# A minibinder for a Streptomyces DUF2771 domain-containing protein

Target, a DUF2771 domain-containing protein from Streptomyces: MIQLTGKRRRAAAALGAVSAGLLVLSGCDKPTPLATVTVGTESVDTEAACYNDGKAIKESLIQGCLNKKTGPTIEVSADDKVRFGVEPEVAENGWTLFIGGQQAEPEPYHKTYRSIPGSAFFSTAMGEATSTAQVSVVETTGKKLTGIWHFTLKKS

Starting binder: MKKQVAEVDRIFKEARRKYPFSPAERAVFNEVRVGARFAYATGEKEALEKELRHLKKIYNALKGKDMKSILEFLSYLIEYMEAFLKENQ

All structures and changes in binding described here are computed predictions, not experimental observations.

## Helix 2 and its neighbours

Trial 1 made the binder substitutions R16→Q, F38→M, A41→D and E44→N. On the target, R16 had touched M126, A41 had rested against A120, and E44 had formed a salt bridge with R114. F38 had sat among the target's I99, A104, E105, I116, A120 and F121. The variant was far inferior to the starting design by the score, and could not be placed reliably. Losing the ring and adding a charge beside this largely nonpolar patch may both have hurt.

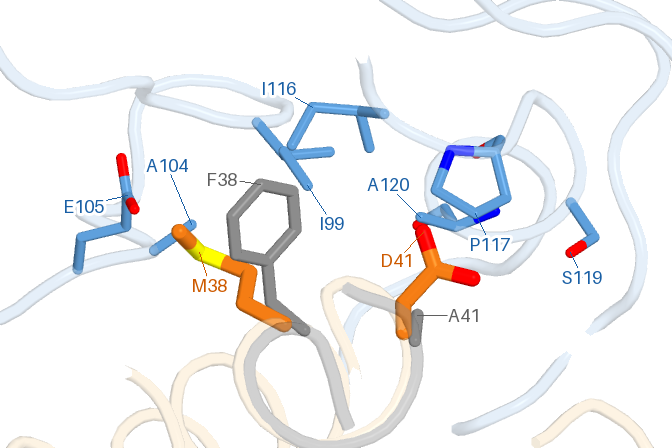
F38→M and A41→D overlaid on the earlier pose near I99, I116 and A120, with old side chains gray, new ones orange and target residues blue. In every panel, a dashed line is a polar contact in that particular model; only those that persist from model to model count as bonds in the text.

Trial 2 combined R37→N, E44→W, K50→E and E51→K. R37 had hydrogen-bonded to the target's S123 and A120 backbone, while E44 had paired with its R114. K50 had lain against the target's E107, and E51 had grazed its P106. By the score, this was far inferior, with no dependable binding position. Asparagine may have lacked arginine's reach, and E50 may have repelled E107.

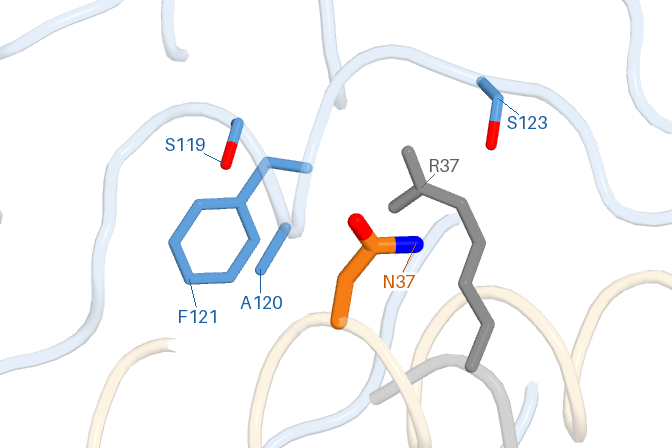
R37→N overlaid on the earlier pose near the target's S119, A120 and S123.

Trial 3 introduced K13→A, E31→P, G35→P and T42→I. K13 had lacked a regular partner, and the rest had only brushed the target: E31 at Q102, G35 at A104, and T42 at R114, I116 and P117. The result was superior by the score and became the best design so far. P35 now pressed against the target's A104, and I42 lightly met the same residues as threonine, plus E105. A13 grazed the target's M126, P31 lost touch, and the binder's E44 lost its salt bridge. Added nonpolar contact around F38 may have helped, though no substitution was isolated.

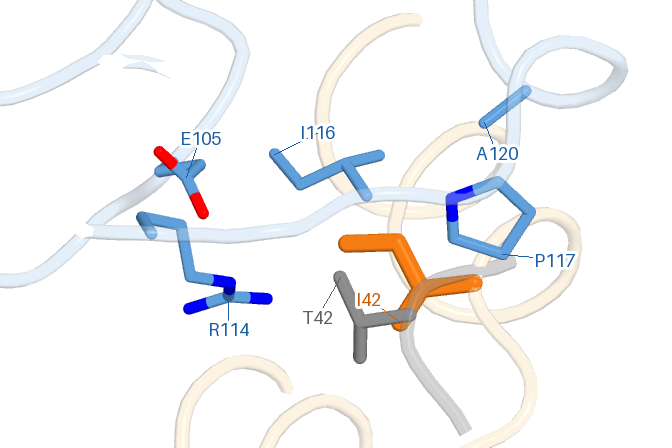
T42→I beside the target's E105, R114, I116 and P117.

Trial 4 paired A36→T, at a position without lasting target contact, with E51→Q, which had skimmed the target's P106. It proved superior by the score, and both were carried forward. The contacts were unchanged and did not explain the gain. One possibility was that removing a negative charge suited the target's nearby E105 and E107.

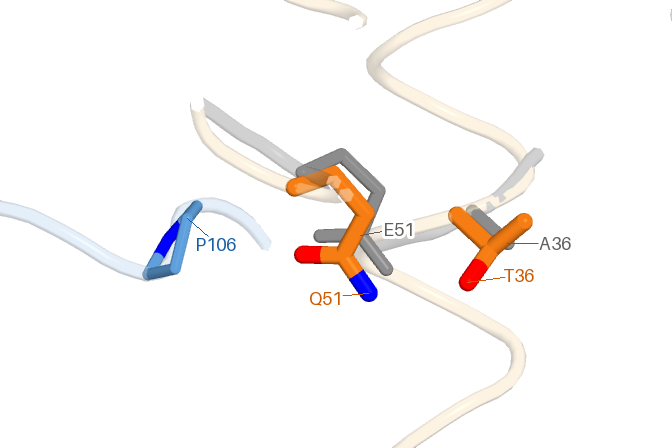
E51→Q and A36→T, with the target's P106.

## The nonpolar pocket and the adjoining loop

Trial 5 tested P23→K, P35→G, F38→L and L48→I. P23 and L48 had made no consistent target contact, and P35 had leaned on the target's A104. F38 had filled its pocket, which now included the target's L97. The score rated the variant inferior to the best design so far. The binder shifted, G35 only grazed A104, and L38 kept just A104, E105 and I116. Smaller side chains probably underfilled the site, despite new contacts from the binder's V34 to I99 and R37 to the A120 backbone.

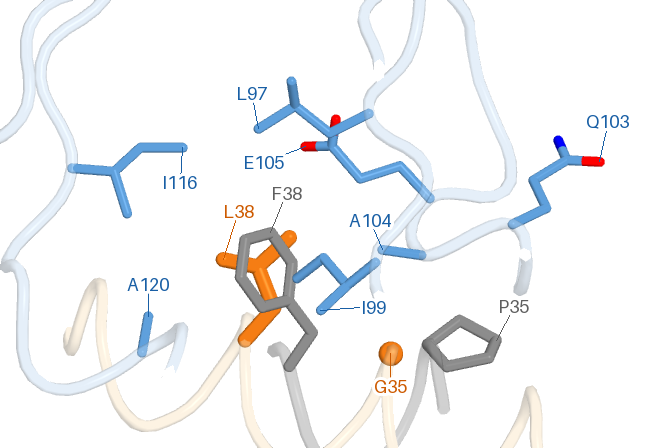
F38→L and P35→G near the target's L97, I99, A104 and I116.

Trial 6 joined F38→L, in the same pocket, with H54→P, where histidine had rested on the target's P106. This pair was far inferior by the score, and its placement was uncertain. Beyond the loss of the phenyl ring, proline may have distorted helix 3, since it cannot donate a backbone hydrogen bond.

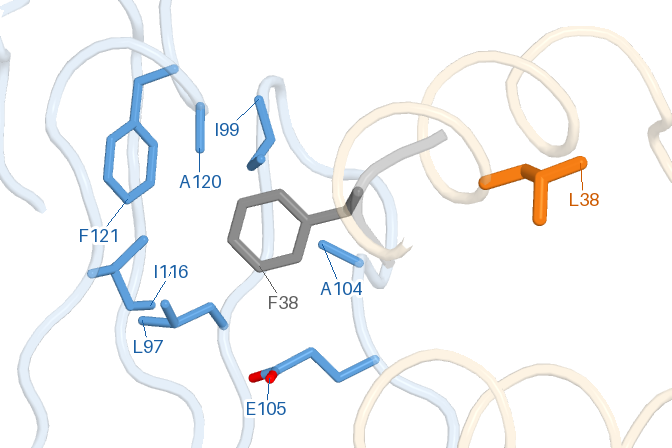
F38→L overlaid on the earlier pose among the target's L97, I99, I116 and F121.

Trial 7 made N30→Q, R37→E, F38→S and Q51→P. N30 had held no regular partner, R37 had hydrogen-bonded to the target's S123, F38 had occupied the pocket, and Q51 had brushed the target's P106. The outcome was far inferior by the score, with no trustworthy complex. Serine would likely leave the pocket empty, and glutamate cannot donate hydrogen bonds as arginine does.

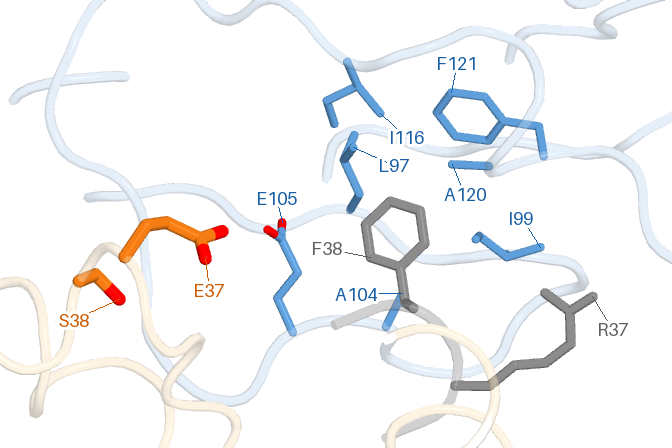
F38→S and R37→E overlaid on the earlier pose near the target's I99, A120 and F121.

Trial 8 brought in D9→W, V34→Y and R37→Y. On the target, D9 had grazed A125, V34 had fitted against Q102 and A104, and R37 had bonded to S123. By the score it was far inferior, and the model found no convincing arrangement. Three bulky rings together may have crowded the interface.

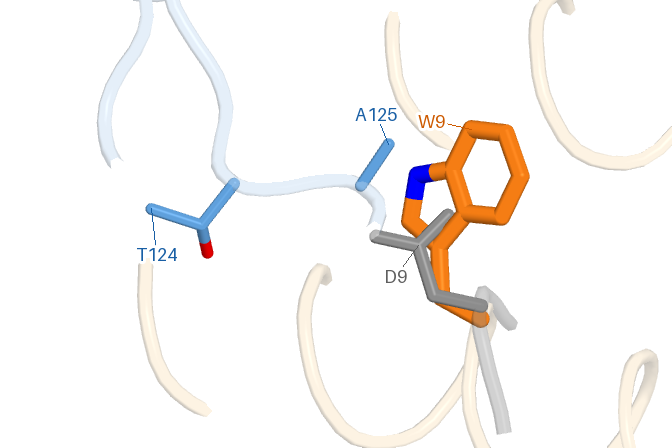
D9→W overlaid on the earlier pose beside the target's T124 and A125.

Trial 9 tried R16→E, V34→I and R37→F. R16 had by now lost regular target contact, while V34 still met the target's Q102 and A104, and R37 its S123. The variant was about level by the score and was not adopted. I34 kept valine's partners, and F37 traded the hydrogen bond for contact with the target's A125. Nonpolar packing may have compensated, so arginine was not indispensable in this combination.

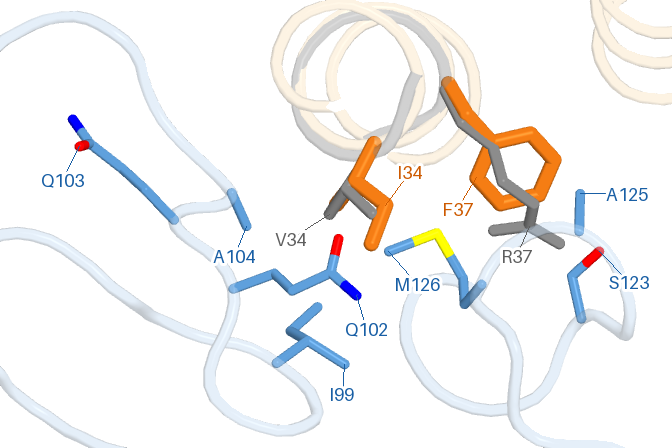
V34→I and R37→F near the target's Q102, A104, S123 and A125.

## Helix 1 and the flanking contacts

Trial 10 made V5→L, R16→L and S75→A, at three positions with no persistent target contact. It came out superior by the score and became the best design so far. L5 reached the target's S119, L16 grazed its M126, and A75 stayed clear. The binder's K2 regained a salt bridge with D79 seen in the starting design, P31 settled against Q102, and R37 bonded to the S119 backbone. The binder's R53 lost its bridge to E107. The leucines may have seated helix 1 better, though their separate effects were unknown.

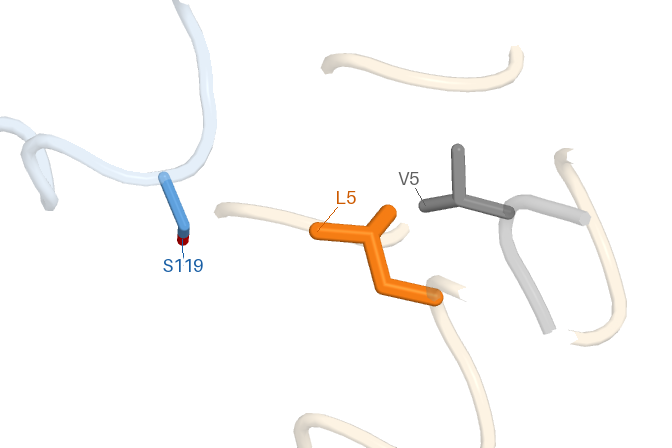
V5→L beside the target's S119.

Trial 11 combined K2→R, F38→L, K50→L and Q51→F. K2 and K50 had formed salt bridges with the target's D79 and E107, respectively. F38 had filled the pocket, and Q51 had skimmed the target's P106. The score placed the variant far inferior to the best design so far, and its docking was unreliable. Shrinking the pocket residue while removing the charge facing E107 was a plausible cause.

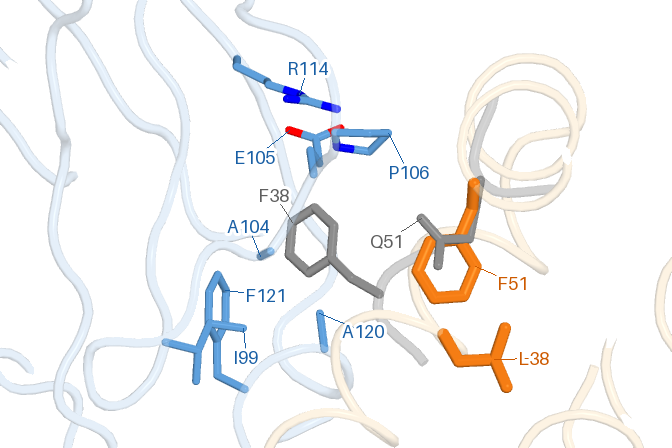
F38→L and Q51→F overlaid on the earlier pose near the target's I99, P106 and F121.

Trial 12 tested K2→Q, D9→E, R37→I and K50→G. The lysines had held their salt bridges, and D9 had lain against the target's A125. R37 had hydrogen-bonded to the target's backbone at S119, A120 and F122. This set was far inferior by the score. Q2 lost contact, E9 and G50 touched only lightly, and I37 moved against the target's M126. The binder's L5, P31 and I42 also lost packing. The return of its R53 bridge to E107 apparently could not offset so many losses.

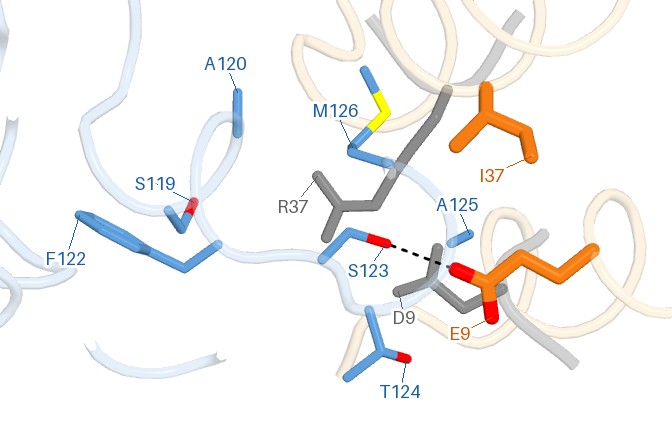
R37→I and D9→E along the target's S119, A120 and F122 to M126.

## The middle of helix 2

Trial 13 paired N30→Q with F38→W. N30 had brushed the target's Q102, and F38 had spanned the pocket from L97 to F121. By the score, the pair was far inferior. Yet Q30 still brushed Q102, and W38 kept every partner while adding a hydrogen bond to the target's E105. The contacts did not explain the drop, although the larger ring may have fitted with strain.

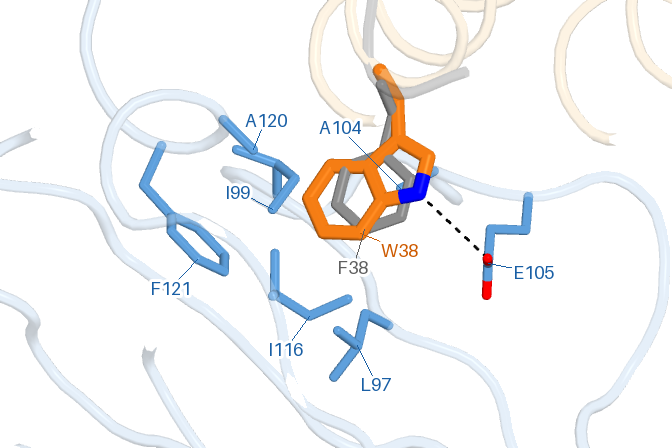
F38→W among the target's L97, I99, E105, I116 and F121.

Trial 14 made F29→L and R37→K. F29 had grazed the target's M126, and R37 had bonded to its S119, A120 and F122 backbone. The variant was inferior by the score. L29 lost contact, and K37 instead bonded to the target's S123 backbone and rested on T124. The binder's K2, L5 and D9 lost their holds, though R53 regained E107. Positive charge alone seemed unable to replace arginine's branched set of hydrogen-bond donors.

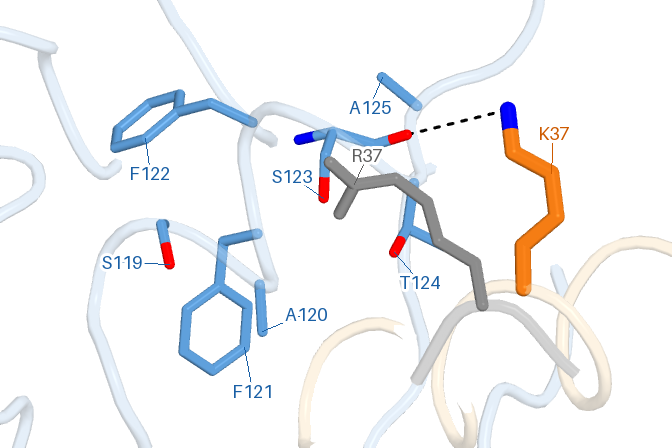
R37→K beside the target's S119 to A125.

Trial 15 introduced F29→Y, P35→G and F38→I. F29 had skimmed the target's M126, P35 had pressed on its A104, and F38 had occupied the pocket. The result was far inferior by the score. Y29 lost touch, G35 scarcely reached A104, and I38 retained only I99. The binder's N30 gained packing against Q102, but V34 lost it, and I42 lost I116. The smaller residues probably left the centre poorly filled.

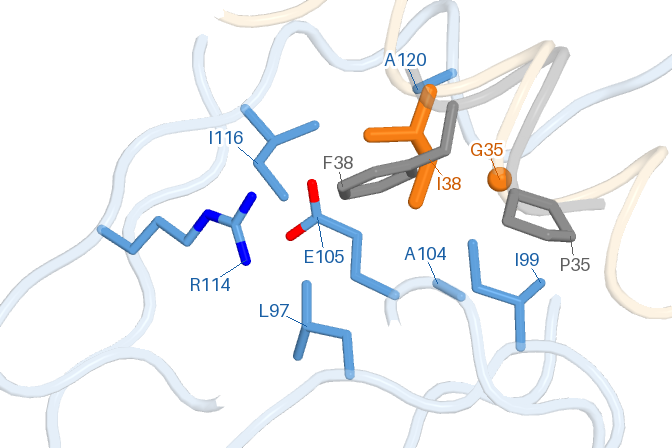
F38→I and P35→G near the target's L97, I99, A104 and I116.

Trial 16 combined N30→L, which had lightly met the target's Q102, with R37→H, which had bonded to the target's loop backbone. The score judged it inferior. L30 stayed in light contact, while H37 kept the bonds to the target's S119 and F122 but only rested against A120 and S123. Histidine may have been an incomplete substitute for the longer, charged arginine.

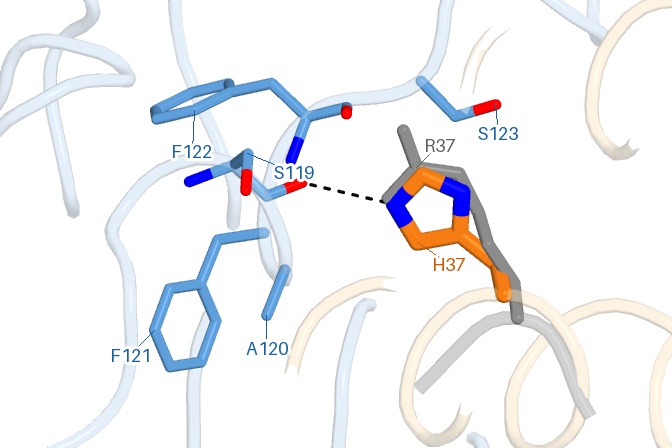
R37→H beside the target's S119, A120, F122 and S123.

Trial 17 made D9→T, R10→K and I42→L. D9 had rested on the target's A125, R10 had grazed it, and I42 had lain against the target's I116. The variant was far inferior by the score and had no credible placement. No contacts were available to explain why such modest substitutions cost so much.

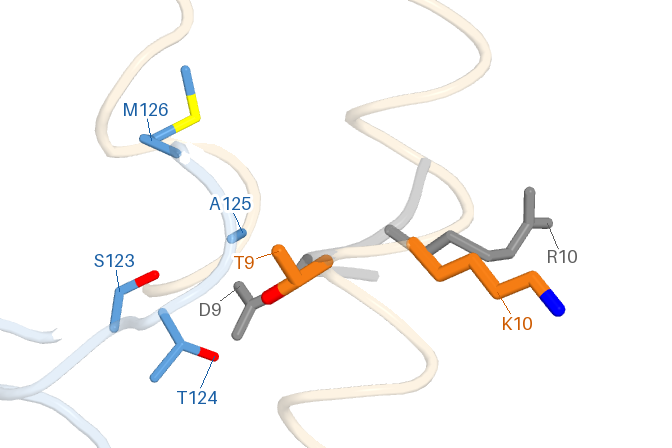
D9→T and R10→K overlaid on the earlier pose near the target's S123 to M126.

## What this target wants

The best design overall came from trial 10 and was far superior to the start by the score, with a confidently predicted interface. It carried V5→L, K13→A, R16→L, E31→P, G35→P, A36→T, T42→I, E51→Q and S75→A.

Final binder: MKKQLAEVDRIFAEALRKYPFSPAERAVFNPVRVPTRFAYAIGEKEALEKQLRHLKKIYNALKGKDMKSILEFLAYLIEYMEAFLKENQ

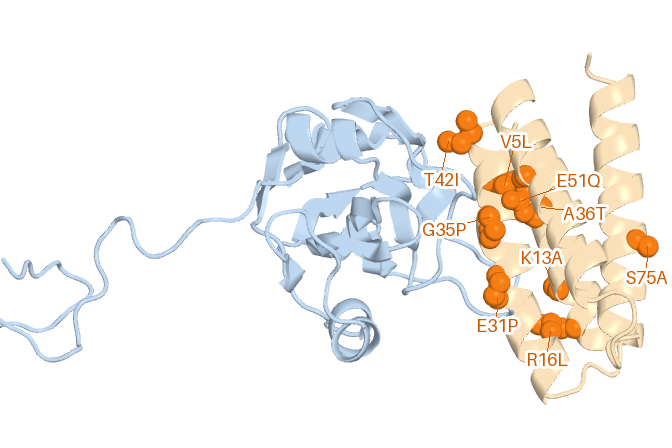
The final complex, with the target pale blue, the binder pale orange and side chains that differ from the start as orange spheres.

The predictions favored phenylalanine at binder position 38, in the target pocket lined by L97, I99, A104, E105, I116, A120 and F121. Every variant that replaced it was inferior, though each carried other substitutions. Around it, they favored compact nonpolar binder residues: P31, V34 and P35 against the target's Q102 and A104, A41 against A120, and I42 against I116.

At position 37 they favored arginine, donating hydrogen bonds to the target's S119, A120 and F122 backbone; only a variant with phenylalanine there held level. At the edges, the preferred design set K2 and K50 opposite the target's D79 and E107, L5 against S119, D9 against A125, R33 against M126, and H54 against P106.

The predictions disfavored combinations that shrank or enlarged residue 38, put acidic residues at 37, 41 or 50, stripped the flanking lysines, or placed proline at 51 or 54 in helix 3.